Designing a small binder for the dehydrogenase TsaC1/TsaC2

How can a small protein grip a surface that mixes a strand's polar backbone with greasy side chains and scattered charges? It must supply hydrogen-bond partners, cover the nonpolar patches and accommodate the charges, all with one fold. That is the problem posed by this site on 4-formylbenzenesulfonate dehydrogenase TsaC1/TsaC2, from Roseovarius sp. THAF9.

Target sequence: MLTRLLATELGDKGITANAVAPVPVDTPMVLQVHGPKDRAAWEAQIPAKRYAKPEEVASAIKFLASDDAGYINGHILNVDGGFMASGVLIR

Starting binder, 69 residues: SPERMARALAEAAEDFLRETPEQPDELIVLRPPDRALHAPMRRGEVALGTIARLDGSVAPITLREFIDQ

Structure prediction before any mutation:
Amino acid sequence: MLTRLLATELGDKGITANAVAPVPVDTPMVLQVHGPKDRAAWEAQIPAKRYAKPEEVASAIKFLASDDAGYINGHILNVDGGFMASGVLIR
Amino acid sequence: SPERMARALAEAAEDFLRETPEQPDELIVLRPPDRALHAPMRRGEVALGTIARLDGSVAPITLREFIDQ
């Protein structure tokens, strides 16, 4: 929602707006709030069977911020090890 | 340089992810990257789905307040 608003409002200024939508990220801070049951439930639903690494999310952000992504605007990029594909019948 | 700024944004996003226990639904990425436009992203404000008015009107929007600073 906000991503689409920014994309349409900033487009004539030569600015694109996209988003990265991750699954839980594997960090010490997340481990403090996700118990073993929460982690197991997430990993069972993610085809890759793990949380995302921080650097994996950052790499997607770097791409979307680069000139190589200059014609991608208003898109939400799932960085999720297949999570949304496993629960979504239509893309 | 655009690549240097994209790398700097990626590093800031990685720091945000390492320091934040809450899972944002979306991390918003603007191109070209601009430190002033991405400061709320580092604090999670834009990634929390805050609605912004970008036509220059000010009240009451979080992103507009950031842009005007």

All structures and effects here come from computer prediction, and none has been confirmed by experiment. In the starting model, the binder's first strand pairs with the target's Thr16, Asn18 and Val20, while its first helix lies along the target helix running from Pro54 to Ala65. Every change is made in the binder, and each mutant is compared with the baseline, the best design up to that point.

1. What comes of changing histidine 38 to tryptophan and leucine 48 to glutamate, when neither has a lasting contact with the target? The modelled interaction gets much stronger, and this mutant becomes the baseline. Trp38, on the second strand, only grazes the target's Ile61, and Glu48, in a loop, still has no regular partner. These contacts do not explain the gain, and neither change can be credited alone.

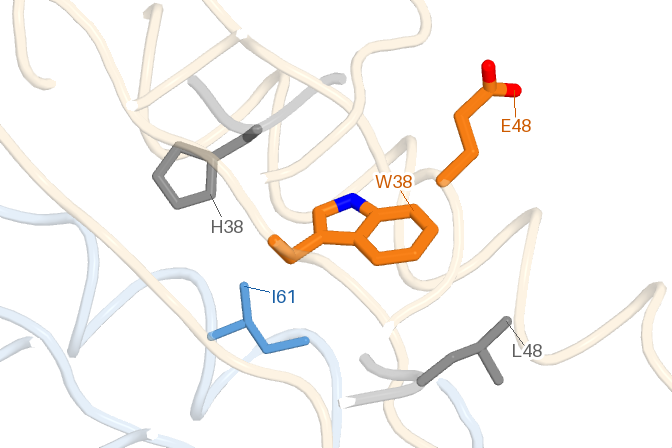
Histidine 38 to tryptophan and leucine 48 to glutamate near the target's Ile61, with the old binder laid onto the new pose, old side chains gray, new ones orange and target residues blue. Dashes in these pictures mark polar contacts in a single prediction; the discussion ignores those that don't recur across predictions.

2. Glu26, on the first strand, rests against the target's Ala19; what if glutamate 26 goes to glutamine? The modelled interaction holds about steady, so the baseline stays. Gln26 keeps Ala19 and also reaches Ile76. The negative charge appears dispensable beside these nonpolar neighbors.

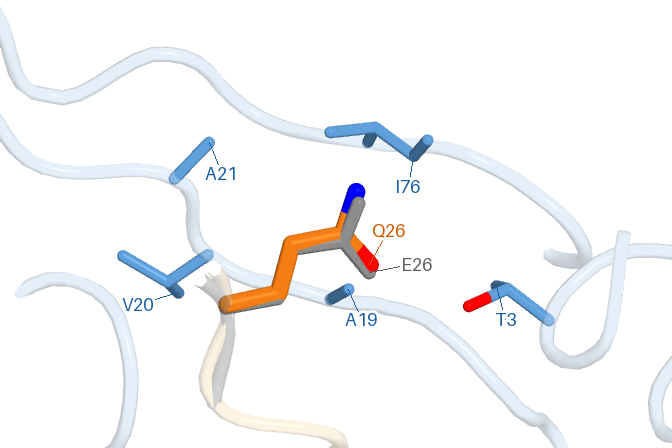
Glutamate 26 to glutamine, with the target's Thr3, Ala19, Val20, Ala21 and Ile76.

3. In the first helix, Leu9 brushes the target's Ile61 and Ala65, while Arg18 lies against Pro54 and forms a salt bridge with Glu55. How does the binder take leucine 9 to tryptophan plus arginine 18 to asparagine? The modelled interaction gets much weaker, and both are dropped. The binder can no longer be placed reliably. A bulky ring may crowd the helix, and asparagine cannot form a salt bridge, but the two effects are inseparable here.

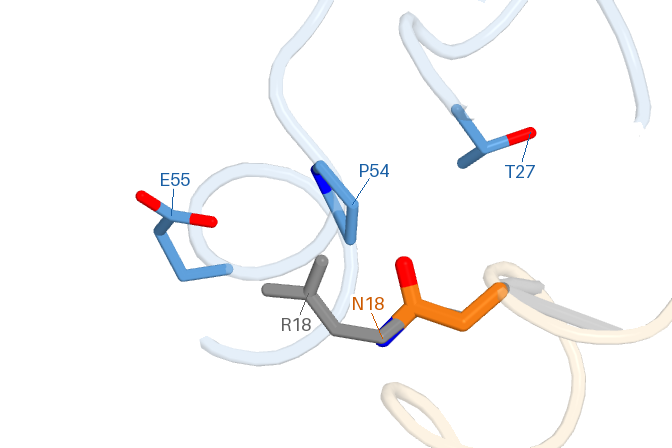
Arginine 18 to asparagine, with the target's Thr27, Pro54 and Glu55.

4. What does alanine 10 to tyrosine do, where the helix meets the target's Ala58 and Lys62? It makes the modelled interaction weaker, and alanine stays. Tyr10 keeps both neighbors and adds Ser59, but the binder's Glu14 loses Pro54 as nearby contacts rearrange. The ring probably disturbs a close fit between the helices.

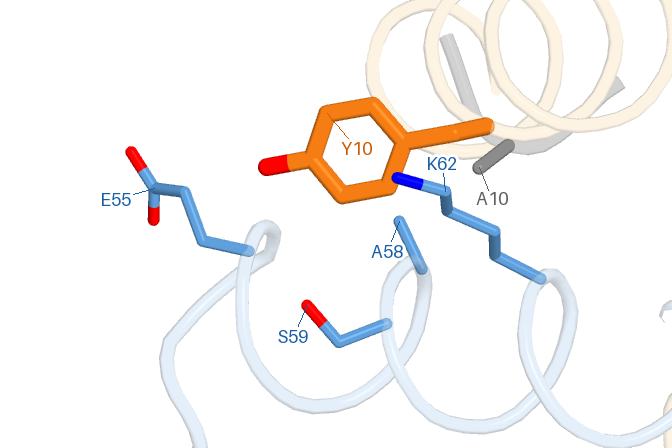
Alanine 10 to tyrosine, with the target's Glu55, Ala58, Ser59 and Lys62.

5. Ala36, on the second strand, just reaches the target's Ala65. What follows from alanine 36 to leucine? A weaker modelled interaction, so the change is discarded. Leu36 sits more fully against Ala65, and the binder's Glu26 and Leu27 pick up the target's Ile76 and Pro22. The added contacts leave the loss unexplained.

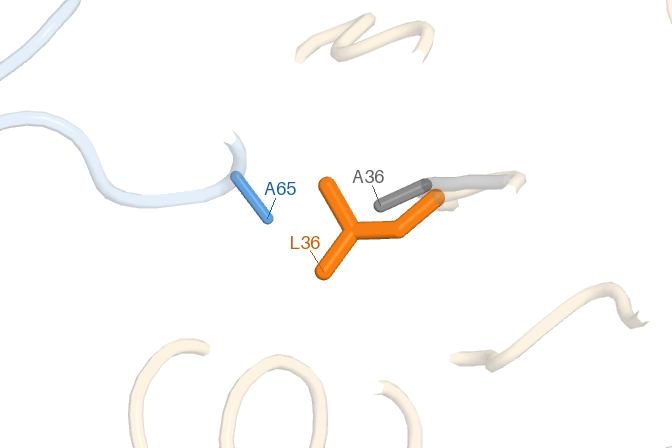
Alanine 36 to leucine, with the target's Ala65.

6. Leu27 pairs its backbone with the target's Val20 and sets its side chain against Ile61. How does leucine 27 to isoleucine fare? The modelled interaction gets far weaker, and leucine remains. Ile27 preserves both the hydrogen bond and the Ile61 contact, so the contacts offer no clear cause.

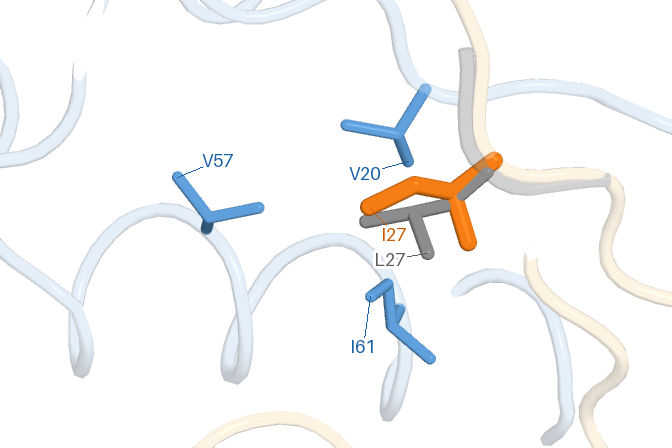
Leucine 27 to isoleucine, with the target's Val20, Val57 and Ile61.

7. What about arginine 18 to proline, at the helix position that meets the target's Pro54 and Glu55? The modelled interaction gets much weaker, and the mutant is set aside. The binder shifts: Pro18 lands by the target's Val23, Pro24 and Trp42, and the binder's Ala10 and Glu14 lose their hold on the target helix. Losing the salt bridge probably matters, and proline's tendency to break helices may add to the damage.

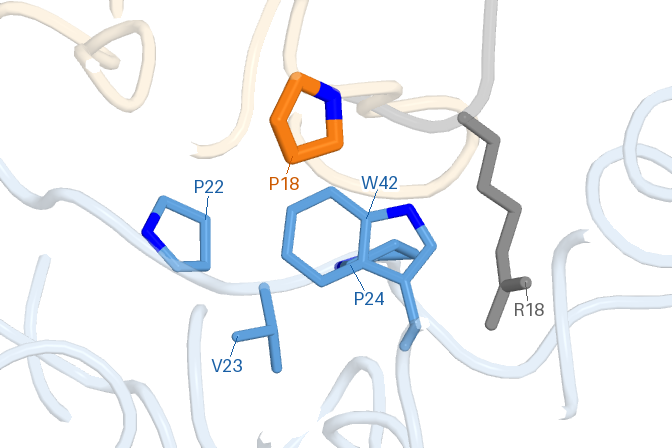
Arginine 18 to proline, with the old binder laid onto the new pose and the target's Pro22, Val23, Pro24 and Trp42 drawn.

8. On the first strand, Leu27 meets the target's Val20 and Ile61, and Leu30 lies against Ala17. What is the effect of leucine 27 to valine with leucine 30 to arginine? The modelled interaction is essentially unchanged, and the baseline stands. Val27 only skims the target's Asn18 and Ala19, and Arg30 skims Ile15 and Thr16. Valine branches next to the backbone just as isoleucine does, so branching alone seems not to explain mutant 6, though Arg30 could be masking a cost.

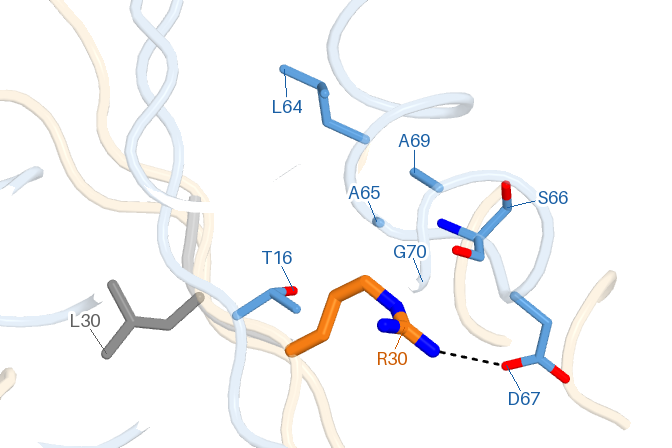
Leucine 30 to arginine, with the target's Thr16, Leu64, Ala65, Ser66, Asp67 and Gly70.

9. How does arginine 18 to leucine play out, given arginine's contacts with the target's Pro54 and Glu55? Again the modelled interaction gets far weaker, and arginine is kept. Leu18 retains Pro54 and adds Thr27, but has no charge to offer Glu55. Since leucine suits a helix, the missing salt bridge is the likeliest cause, and asparagine and proline lack it too.

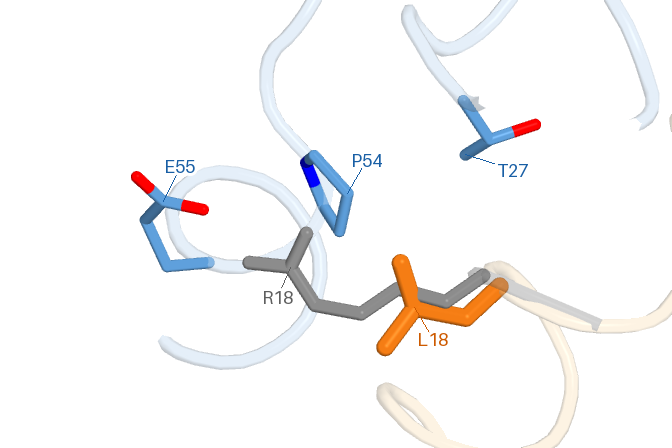
Arginine 18 to leucine, with the target's Thr27, Pro54 and Glu55.

10. Glu19, in the first helix, grazes the target's Met29, and Asp25, on the first strand, grazes Val20, Ala21 and Pro22. What happens with glutamate 19 to leucine and aspartate 25 to tyrosine? The modelled interaction gets much weaker, and neither is retained. No trustworthy binding position emerges, so it is unclear which change does the harm, or how.

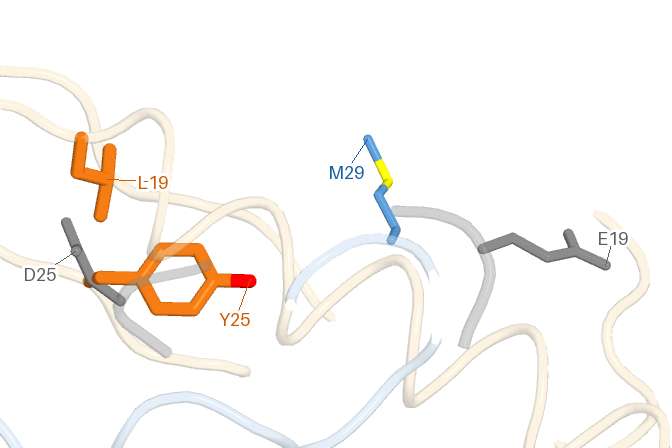
Aspartate 25 to tyrosine and glutamate 19 to leucine, with the target's Met29.

11. Where does alanine 10 to arginine lead, beside the target's Ala58 and Lys62? To a far weaker modelled interaction, leaving the baseline in place. Arg10 keeps Ala58 but loses Lys62. As with tyrosine, bulk is the probable trouble, and repulsion from the lysine may make it worse.

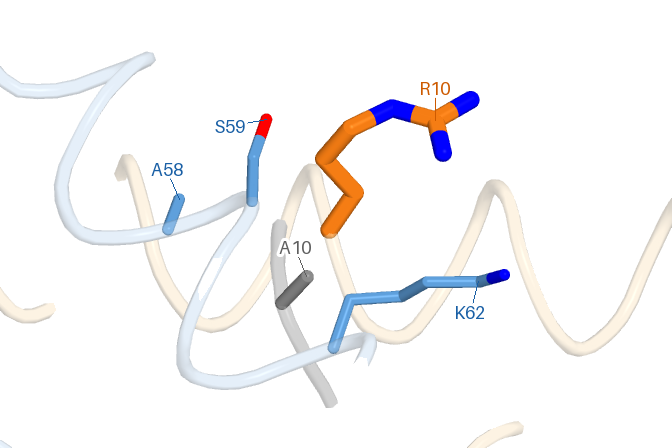
Alanine 10 to arginine, with the target's Ala58, Ser59 and Lys62.

12. At the start of the first helix, Pro2 makes glancing contact with the target's Asp67. What does proline 2 to serine bring? The modelled interaction gets stronger, and the mutant is the new baseline. Ser2 hydrogen-bonds to Asp67, and the binder's Glu14 gains the target's Ala58. Serine can donate a hydrogen bond where proline cannot, which plausibly accounts for the gain.

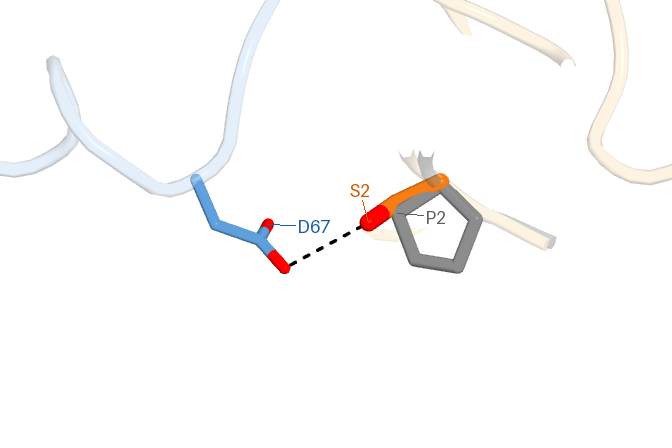
Proline 2 to serine, with the target's Asp67.

13. Arg7, in the first helix, brushes the target's Lys62, and Glu26 rests on Ala19. How do arginine 7 to histidine and glutamate 26 to leucine work together? The modelled interaction gets weaker, so both are abandoned. His7 still brushes Lys62 and Leu26 adds Ala21, but the binder's Glu14 loses Ala58 and its Arg31 loses a hydrogen bond to the backbone of Ala65. These losses may contribute, though neither change can be singled out.

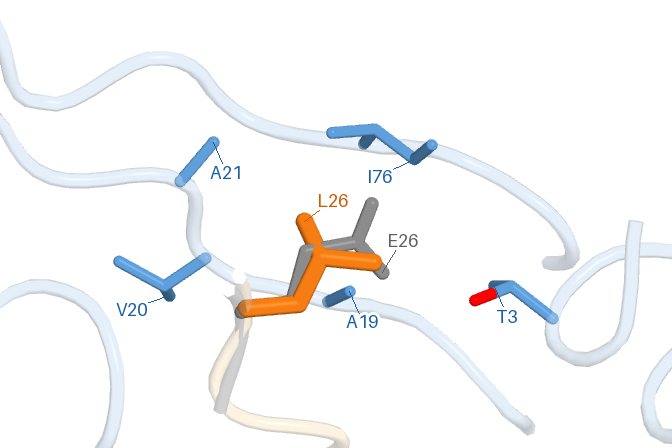
Glutamate 26 to leucine, with the target's Thr3, Ala19, Val20, Ala21 and Ile76.

14. Just past the first strand, Pro32 lies against the target's Ile15. What results from proline 32 to tyrosine? The modelled interaction stays much as it was, and so does the baseline. Tyr32 meets the same Ile15, so the larger ring apparently adds little.

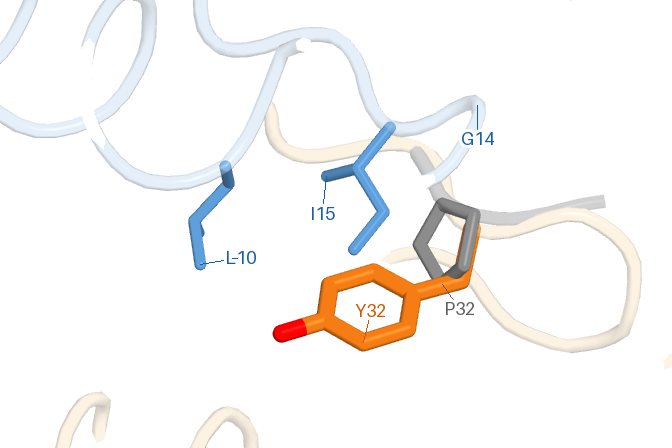
Proline 32 to tyrosine, with the target's Leu10, Gly14 and Ile15.

15. And proline 32 to glycine, at that same contact with the target's Ile15? The modelled interaction gets stronger, making this the baseline. Gly32 only skims Gly14 and Ile15, while the binder's Arg31 moves its hydrogen bond from the backbone of the target's Ala65 to that of Ser66. Glycine may allow a turn that neither proline nor tyrosine adopts easily, letting Arg31 settle better.

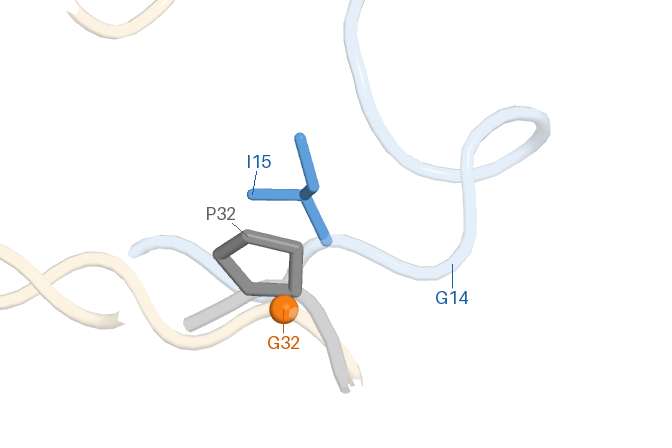
Proline 32 to glycine, with the target's Gly14 and Ile15.

16. Pro21, in the loop after the first helix, leans on the target's Met29. What comes of proline 21 to arginine? The modelled interaction is about the same, and proline is kept. Arg21 holds Met29 and adds a hydrogen bond to Gln32, which may be worth little so close to water.

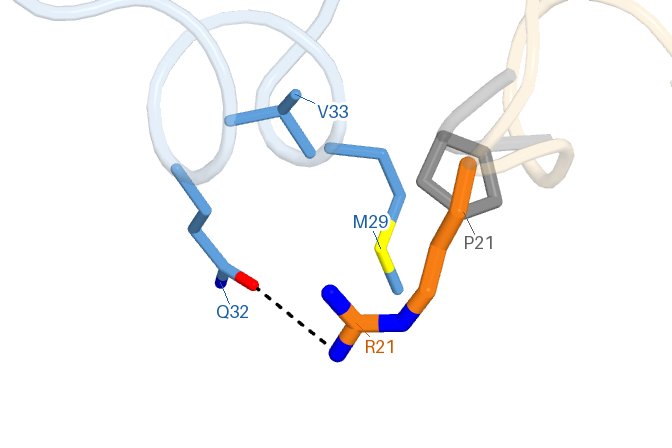
Proline 21 to arginine, with the target's Met29, Gln32 and Val33.

The best design overall is mutant 15. It carries proline 2 to serine, proline 32 to glycine, histidine 38 to tryptophan and leucine 48 to glutamate. Its interface is predicted with confidence, and its modelled interaction is much stronger than the starting binder's.

Final binder: SSERMARALAEAAEDFLRETPEQPDELIVLRGPDRALWAPMRRGEVAEGTIARLDGSVAPITLREFIDQ

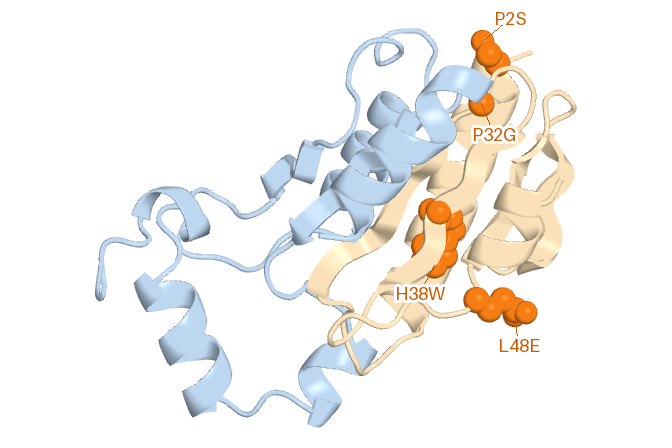
The whole final complex, with the target pale blue, the binder pale orange and side chains that differ from the start as orange spheres.

What does this target want from a binder? The predictions favor a strand whose Leu27, Val29 and Arg31 pair with the backbone of the target's Val20, Asn18 and Thr16, with the first two covering Ile61 and Arg31 forming a salt bridge to Asp67. Along the helix, they favor a hydrogen-bond donor at position 2 for Asp67, a small side chain at 10 against Ala58 and Lys62, and arginine at 18 for Glu55. Glycine is preferred at 32, and Trp38 and Glu48 are favored as a pair, for reasons that remain unclear. Positions 21 and 26 tolerate arginine and glutamine, respectively.

The predictions argue against bulk at 10, loss of the positive charge at 18, isoleucine at 27 and leucine at 36. Touching more of this surface does not by itself make the modelled interaction stronger.